# An antibody Fv against an archaeal thioredoxin family protein

The starting design is an antibody Fv whose heavy and light chain loops sit against a largely helical face of its target, a thioredoxin family protein from Archaea. Every structure and binding outcome described here is computed, and none is measured.

Target: MKLKVFVMDGCPNCPEAKRIAKEVAEELGLSYVEVDIGKPDGQIEGLMLQIASTPSIALEDEVLVRGRVLPKEELMREVLRRLEHRNDD

Starting design: VH: EVQLVQSGAEVKKPGASVKVSCKASGYTKNIGLIHWVRQAPGQGLEWIGGIVPTVRVAKYRQKFQGRVTMTADTSTSTVYMELSSLRSEDTAVYYCARPVIRIEEDGVDRVTYVWGQGTLVTVSS VL: DVQVTQSPSSLSASVGDRVTITCRSSQSLTDESGNKYLSWYLHKPGKAPQLLIYEGSNRASGVPDRFSGSGSGTDFTLTISSLQPEDFATYYCMQNLLMQWTFGQGTKVEIK

Folding the sequences together gives this model.
Amino acid sequence: MKLKVFVMDGCPNCPEAKRIAKEVAEELGLSYVEVDIGKPDGQIEGLMLQIASTPSIALEDEVLVRGRVLPKEELMREVLRRLEHRNDD
Amino acid sequence: EVQLVQSGAEVKKPGASVKVSCKASGYTKNIGLIHWVRQAPGQGLEWIGGIVPTVRVAKYRQKFQGRVTMTADTSTSTVYMELSSLRSEDTAVYYCARPVIRIEEDGVDRVTYVWGQGTLVTVSS
Amino acid sequence: DVQVTQSPSSLSASVGDRVTITCRSSQSLTDESGNKYLSWYLHKPGKAPQLLIYEGSNRASGVPDRFSGSGSGTDFTLTISSLQPEDFATYYCMQNLLMQWTFGQGTKVEIK
Repeated sequence: MKLKVFVMDGCPNCPEAKRIAKEVAEELGLSYVEVDIGKPDGQIEGLMLQIASTPSIALEDEVLVRGRVLPKEELMREVLRRLEHRNDD
Repeated sequence: EVQLVQSGAEVKKPGASVKVSCKASGYTKNIGLIHWVRQAPGQGLEWIGGIVPTVRVAKYRQKFQGRVTMTADTSTSTVYMELSSLRSEDTAVYYCARPVIRIEEDGVDRVTYVWGQGTLVTVSS
Repeated sequence: DVQVTQSPSSLSASVGDRVTITCRSSQSLTDESGNKYLSWYLHKPGKAPQLLIYEGSNRASGVPDRFSGSGSGTDFTLTISSLQPEDFATYYCMQNLLMQWTFGQGTKVEIK
């Protein structure tokens, strides 16, 4: 399962979002993926998920936060909520 | 690299409780997701539950619901699994496990798990 | 709970043999996005379990390339392409949704 961070060059909040997402992925055993929407492959993926701003974070194809940094505990709760919902269903 | 060190072997009587510790050491301030797994003599591996200390969320296999409690002490980087109302079938080696993410030479993240050394719990009359 | 069942329960093989172990689940372990919630573990007496394969086919860090996983839906396979002396162990499949694990009953591989 992949935790994706959508970023681009010159994004002032992207470094912090990356650090937080890396920590969450490490603690939960998720694969961490950076998607650069300034590059061709990243543009396609960002378009498919309607990413209009950075940083944004998705669990697989479900966008959790758009265009802002989510504090680590809040991001972790959002990830766990999706995992528990999927698991319960 | 993170390591998990568990508490020592325990001998308990039926009806008692046992509390096994799992201490994370190495590189991180945060313990991470800890799973607990046991193996009784002559049996396969059995998942008990897991805890995410950062947000204090725990989930237990239904079989153990009501008898197991998982807690964490972030100040000592330690997770605990307490099993109550012990029976002889609870005799097992108990393991804790944590995910570890490694970036390989090809730039692809790969998952593995770090496991504690195991804790033998013997329940006998 | 999701049930997972392995076949065979035990086998004997010689060094250099190709070994195949199968795992069948009571429900699909593949989601709409194609994620596969099946892992393979190696376990030796007196040692902690070792992850070999996660997400159906991905080798865990440090696992030799003689180990491979395949399958989807309800049917999964672990293959050891050329059995080595260190590969005698019990192998478990496991359904591994992040907060909930279910192990198969195990397959004991004996080397002769």

Binder residues carry H: for the heavy chain or L: for the light chain, and target residues have no prefix. Numbering runs sequentially along each chain instead of following an antibody scheme.

The heavy chain gathers around target E27, with hydrogen bonds from H:N30, H:T54 and the backbone of H:L33. In CDR-H2, H:V52, H:V55 and H:V57 cover a patch that includes the nonpolar L28, M76 and L80, while CDR-H3 rests on G29. The light chain reaches M1 and the helical stretch bearing L83, R86 and N87. This design is the first running best.

## Round 1: H:R98->L

Q: What does H:R98->L do to the interaction with the target?

A: It is predicted to loosen it greatly. This CDR-H3 arginine only grazes E26 and E27, yet with leucine the binder has no reliable placement. A positive charge beside these acidic residues may matter more than the slight contact suggests.

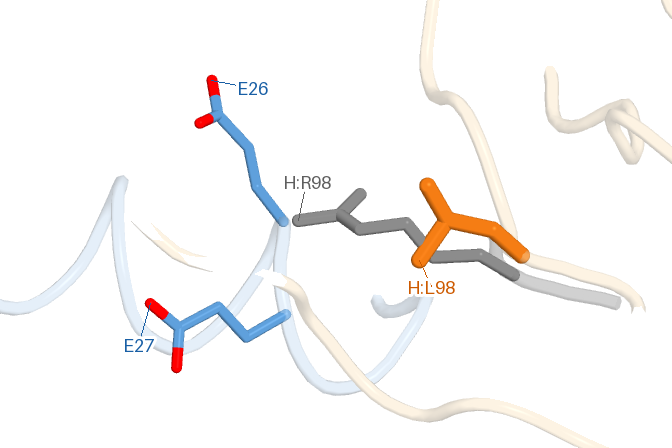
H:R98->L near E26 and E27, with the old side chain gray, the new one orange and target residues blue. Throughout, dashed lines are the polar contacts of just the one model drawn; some don't hold up in repeat predictions, and the text doesn't count them.

## Round 2: H:V55->Y + H:R98->Y

Q: Assume H:V55->Y + H:R98->Y is introduced. Is binding predicted to drop?

A: Yes, it is predicted to drop steeply. H:V55 nestles against E73, M76 and R77, and H:R98 lies near E26 and E27. With both tyrosines, the binding arrangement becomes uncertain. Added bulk, lost charge or both could be responsible.

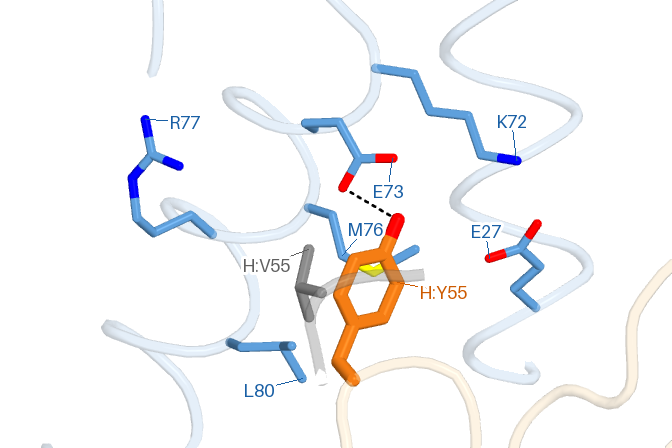
H:V55->Y beside target E73, M76 and R77.

## Round 3: H:V55->W

Q: Tighter or looser binding after H:V55->W?

A: Much looser, by prediction. The compact valine fits against E73, M76 and R77, whereas tryptophan yields no dependable complex. Its large ring probably cannot be accommodated so close to the helix.

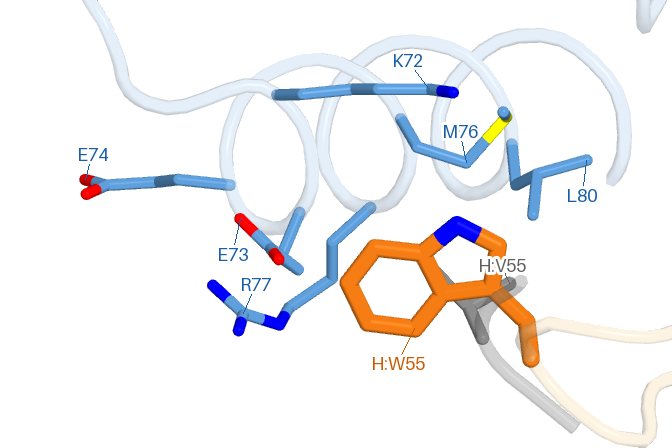
H:V55->W with target E73, M76, R77 and L80.

## Round 4: H:L33->S

Q: Does H:L33->S raise, lower or preserve binding?

A: It lowers predicted binding sharply. In CDR-H1, H:L33 leans on L28 and makes a backbone-to-backbone hydrogen bond with E27. The serine variant cannot be placed with confidence. Serine has the same backbone groups, so the loss of nonpolar bulk is the likelier cause.

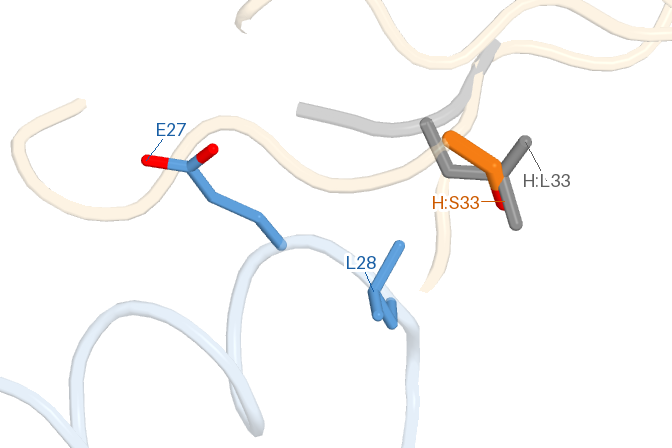
H:L33->S laid onto the earlier design's pose, beside target E27 and L28.

## Round 5: H:G32->S

Q: Does H:G32->S leave affinity intact?

A: No, predicted affinity falls a long way. This CDR-H1 glycine just brushes E27, and serine leaves the docking unresolved. Glycine may allow a close approach or backbone shape that supports the neighboring bonds to E27.

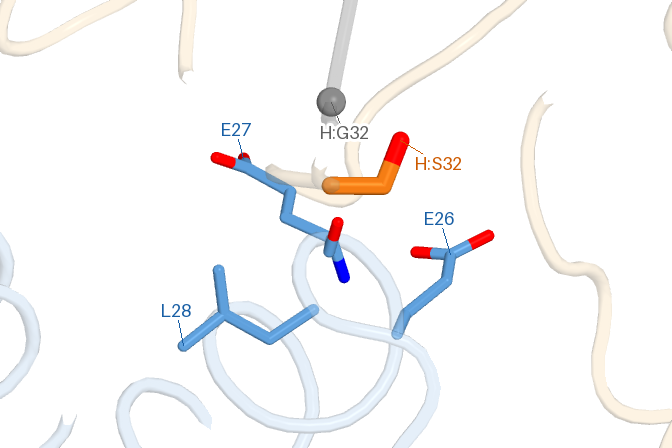
H:G32->S overlaid on the earlier pose, with target E26, E27 and L28.

## Round 6: H:G32->D

Q: Would ordering H:G32->D give me a better binder than I have now?

A: No, it is expected to be far worse. Glycine's light touch on E27 gives way to no settled fit at all. As with serine, adding a side chain may itself be the trouble, and aspartate also brings negative charge toward an acidic surface.

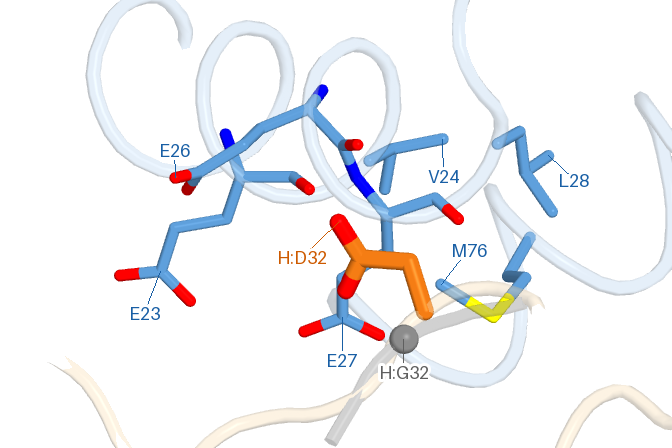
H:G32->D overlaid on the earlier pose, near target E23, E26, E27 and L28.

## Round 7: H:T54->Q

Q: What does H:T54->Q do to the interaction?

A: It loosens the modelled interaction. H:T54 hydrogen-bonds to E27 and lies against M76, while the glutamine variant has no trustworthy position. Threonine's hydroxyl and methyl seem suited to this polar and nonpolar pair in a way that a longer, more flexible amide is not.

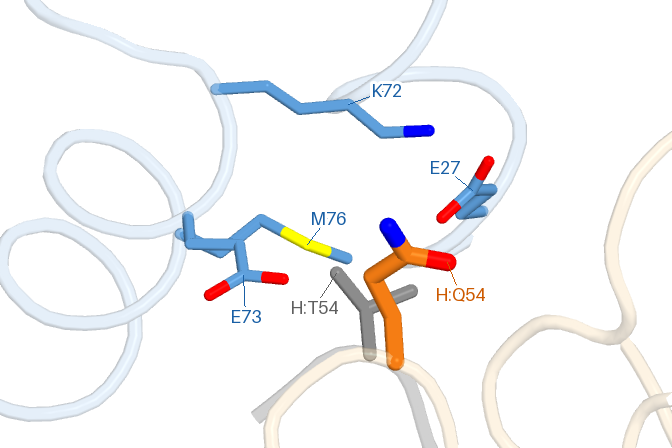
H:T54->Q among target E27, K72, E73 and M76.

## Round 8: L:E32->S

Q: Assume L:E32->S is introduced. Is binding predicted to drop?

A: No, it is predicted to rise, and this variant becomes the running best. Neither residue at this CDR-L1 position touches the target steadily. Elsewhere, L:L98 shifts from L83 to E84, L:M99 takes up L83, and H:V57 leaves L80. These shifts do not clearly explain the gain, though shedding a negative charge may help against an acidic target.

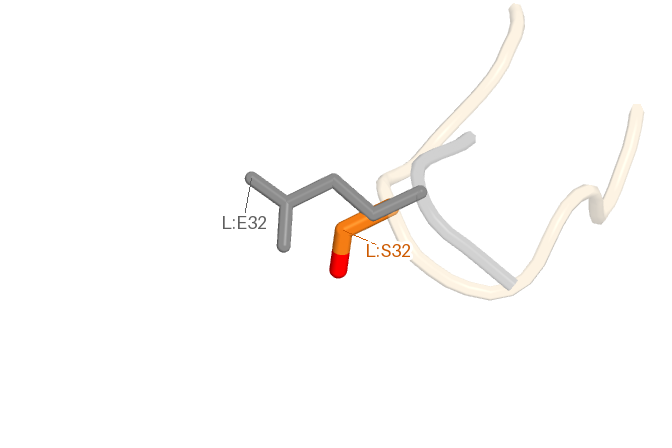
L:E32->S, with no target residue close enough to be drawn.

## Round 9: H:V55->S + H:I101->Q

Q: Tighter or looser binding after H:V55->S + H:I101->Q?

A: Far looser, as computed. In the running best, H:V55 sits against E73, M76 and R77, with a backbone hydrogen bond to R77, and H:I101 covers G29. The polar pair gives no convincing complex. Lost nonpolar packing is a plausible cause, but neither replacement can be singled out.

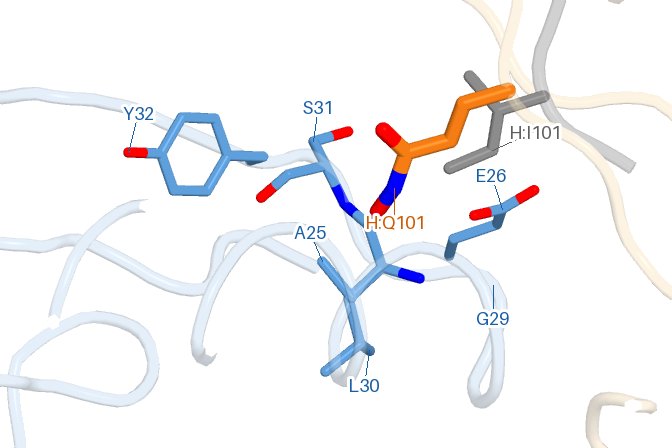
H:I101->Q near target E26, G29 and L30.

## Round 10: H:I101->L

Q: Does H:I101->L raise, lower or preserve binding?

A: It roughly preserves predicted binding and is not carried forward. Leucine trades isoleucine's contact with G29 for packing against K22 and E26 and a backbone hydrogen bond to E26. H:D109 gains a salt bridge with K22 and a backbone bond with Y32, and H:V57 regains L80. However, H:V52 loses M76 and L80, and H:R98 loses the salt bridge it makes with E26 in the running best. The gains and losses appear to cancel.

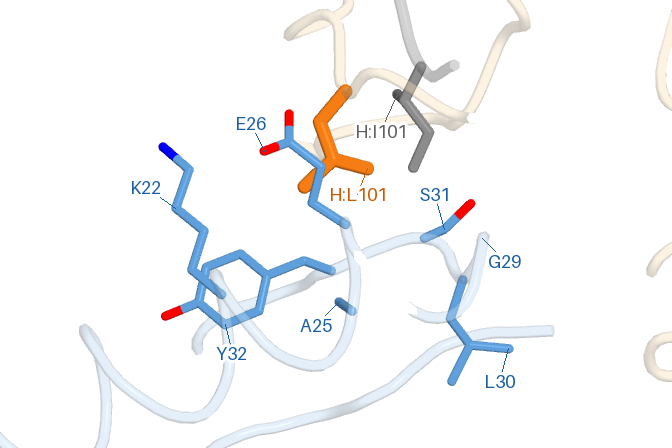
H:I101->L with target K22, E26, G29 and Y32.

## Round 11: H:V52->Y + H:I101->S

Q: Does H:V52->Y + H:I101->S leave affinity intact?

A: No, computed affinity drops severely. H:V52 ordinarily presses on L28, M76 and L80, and H:I101 on G29, but this variant finds no clear seat. Crowding at the first site and lost packing at the second are both possible.

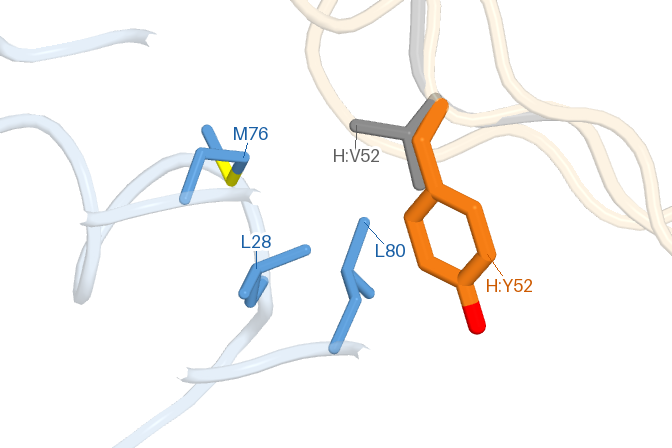
H:V52->Y laid onto the earlier pose, against target L28, M76 and L80.

## Round 12: H:V52->Y

Q: Would ordering H:V52->Y alone give me a better binder?

A: No, the prediction is a far worse one. Even with H:I101 retained, tyrosine is enough to leave the complex undefined. Valine fits where L28, M76 and L80 come together, a space that is probably too tight for an aromatic ring.

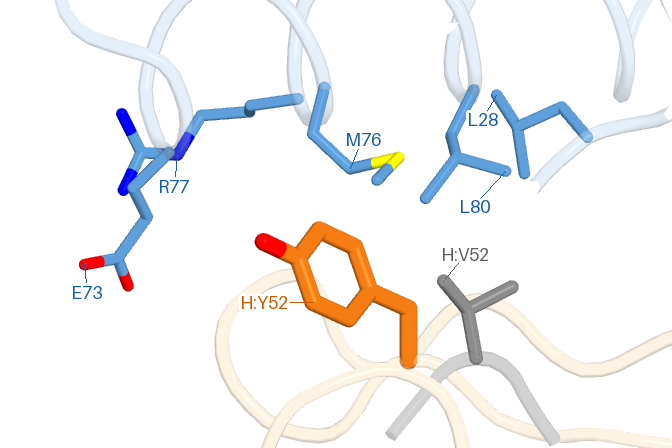
H:V52->Y among target L28, M76, R77 and L80.

## Round 13: H:R98->E

Q: What does H:R98->E do to the interaction?

A: It is predicted to loosen it drastically. Arginine forms a salt bridge with E26, and with glutamate no reliable binding mode emerges. Repulsion probably contributes, but leucine also fares badly here, so the common factor seems to be the loss of arginine.

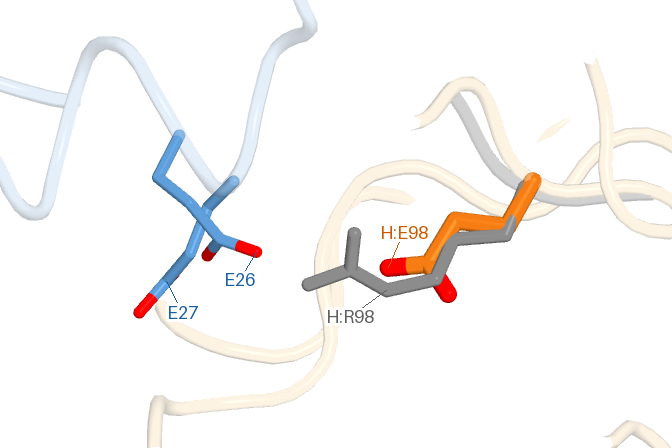
H:R98->E overlaid on the earlier pose, beside target E26 and E27.

## Round 14: L:L98->G

Q: Assume L:L98->G is introduced. Is binding predicted to drop?

A: No, it is predicted to rise, and the replacement joins L:E32->S in the running best. This CDR-L3 leucine lies against E84 and H85, whereas glycine only skims L83, R86 and N87. H:V57 returns to L80 and H:V111 meets G29, although L:M99 leaves L83 and L:D31 comes near the like-charged E60. Removing leucine may let the binder settle differently, to the heavy chain's benefit.

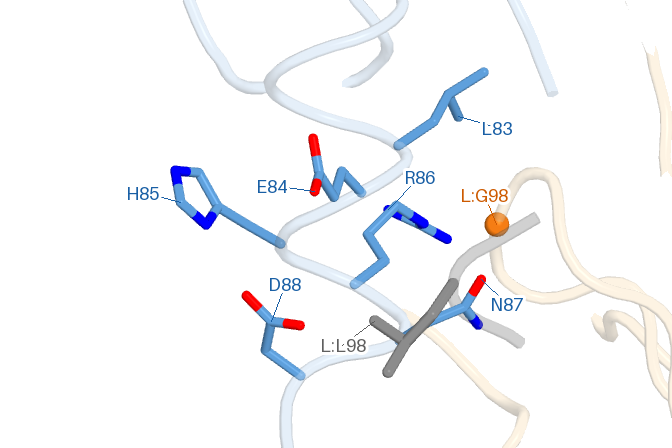
L:L98->G along target L83, E84, H85, R86 and N87.

## Round 15: H:V55->R + L:D31->H

Q: Tighter or looser binding after H:V55->R + L:D31->H?

A: Much looser in the prediction, with no well-defined placement. Histidine might be expected to ease the repulsion between L:D31 and E60, while arginine puts a long, charged side chain where valine meets E73, M76 and R77. A poor fit there would agree with round 3, but the two effects are not separated.

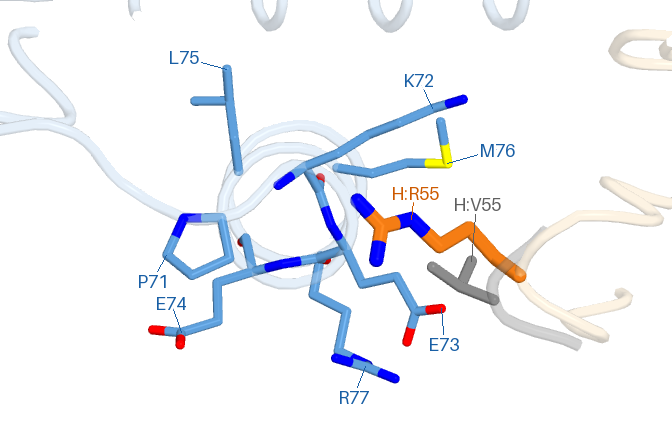
H:V55->R laid onto the earlier pose, near target K72, E73, M76 and R77.

## Round 16: H:V111->N + L:L97->Y

Q: Does H:V111->N + L:L97->Y raise, lower or preserve binding?

A: It raises predicted binding, and both replacements enter the running best. In CDR-H3, asparagine gives up valine's contacts with G29 and L30 and makes no lasting ones. In CDR-L3, tyrosine keeps leucine's packing and backbone hydrogen bond with R86. L:S33 also gains a hydrogen bond to E60. That bond may help, as may an aromatic ring beside arginine, but neither replacement can take the credit alone.

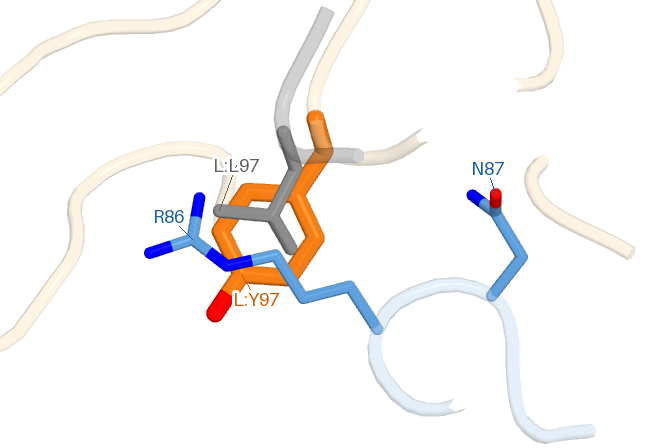
L:L97->Y beside target R86 and N87.

## Round 17: L:G98->I

Q: Does L:G98->I leave affinity intact?

A: Yes, modelled affinity is about level, and the running best keeps glycine. Where glycine hardly reaches the target, isoleucine contacts L30 and L83, and L:M99 picks up L80. In exchange, hydrogen bonds disappear between L:Y37 and R86, and between the backbones of L:M99 and L:Q100 and target N87. A bulky side chain is thus tolerated here, its packing apparently offsetting the lost bonds.

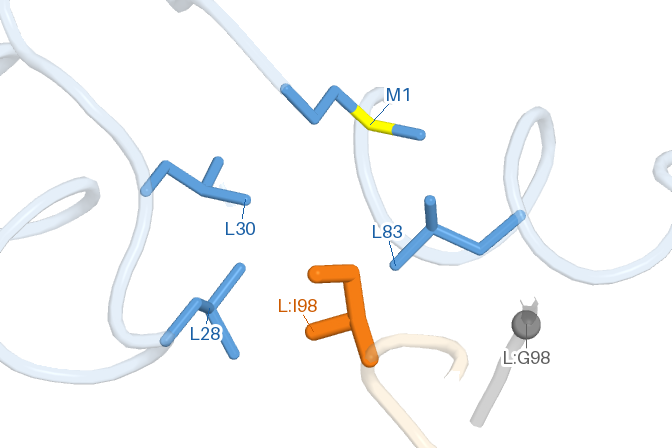
L:G98->I near target M1, L28, L30 and L83, with the old binder laid onto the new pose.

## Round 18: H:V55->K + L:Y97->E

Q: Would ordering H:V55->K + L:Y97->E give me a better binder?

A: No, it is expected to be far worse. The pair replaces valine against E73, M76 and R77 and tyrosine against R86, and the resulting complex is uncertain. Each new charge has a potential partner, E73 or R86, but that seems not to compensate for disturbed packing at one or both sites.

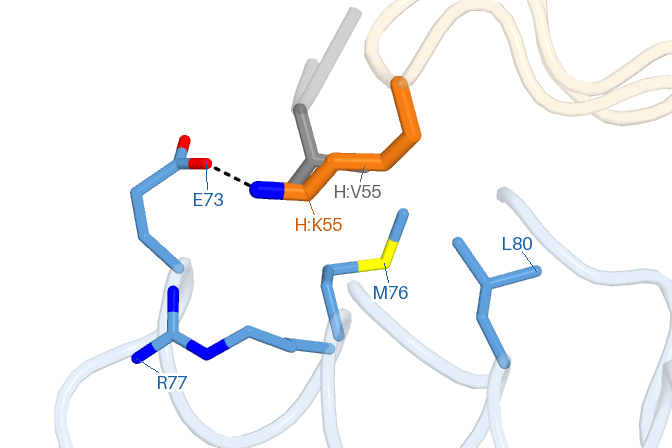
H:V55->K with target E73, M76, R77 and L80.

## The overall best design

The best design carries L:E32->S + L:L98->G + H:V111->N + L:L97->Y. It is predicted to bind far better than the start, and its interface is modelled with confidence.

Final design: VH: EVQLVQSGAEVKKPGASVKVSCKASGYTKNIGLIHWVRQAPGQGLEWIGGIVPTVRVAKYRQKFQGRVTMTADTSTSTVYMELSSLRSEDTAVYYCARPVIRIEEDGVDRNTYVWGQGTLVTVSS VL: DVQVTQSPSSLSASVGDRVTITCRSSQSLTDSSGNKYLSWYLHKPGKAPQLLIYEGSNRASGVPDRFSGSGSGTDFTLTISSLQPEDFATYYCMQNYGMQWTFGQGTKVEIK

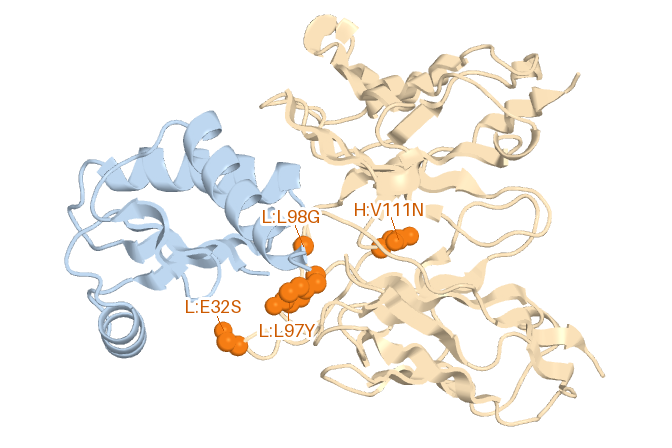
The whole final complex, with the target pale blue, the binder pale orange and side chains that differ from the start as orange spheres.

## What this target wants from a binder

At the acidic E26 and E27, the predictions favor hydrogen bonds from H:N30, H:T54 and the H:L33 backbone, supported by arginine at H:98, glycine at H:32 and leucine's nonpolar side chain at H:33. They disfavor adding acids here, removing the arginine or lengthening H:T54 to glutamine.

Over L28, M76 and L80, they favor compact nonpolar side chains, supplied by valines at H:52, H:55 and H:57. Large aromatics at H:52 or H:55 are best avoided. Polar or charged residues at H:55, and polar ones at H:101, also fare badly, though they appear only in paired replacements. Isoleucine and leucine serve about equally at H:101.

The light chain has more latitude. The predictions favor serine over glutamate at L:32, hydrogen bonds to E60 from L:S33 and L:N35, and a hold on R86 and N87 through L:D31, L:Y37, L:Y97 and the CDR-L3 backbone. The support for tyrosine at L:97 is shared with asparagine at H:111. At L:98, glycine is favored over leucine and later matched by isoleucine, so the way the whole loop sits seems to matter more than side-chain size.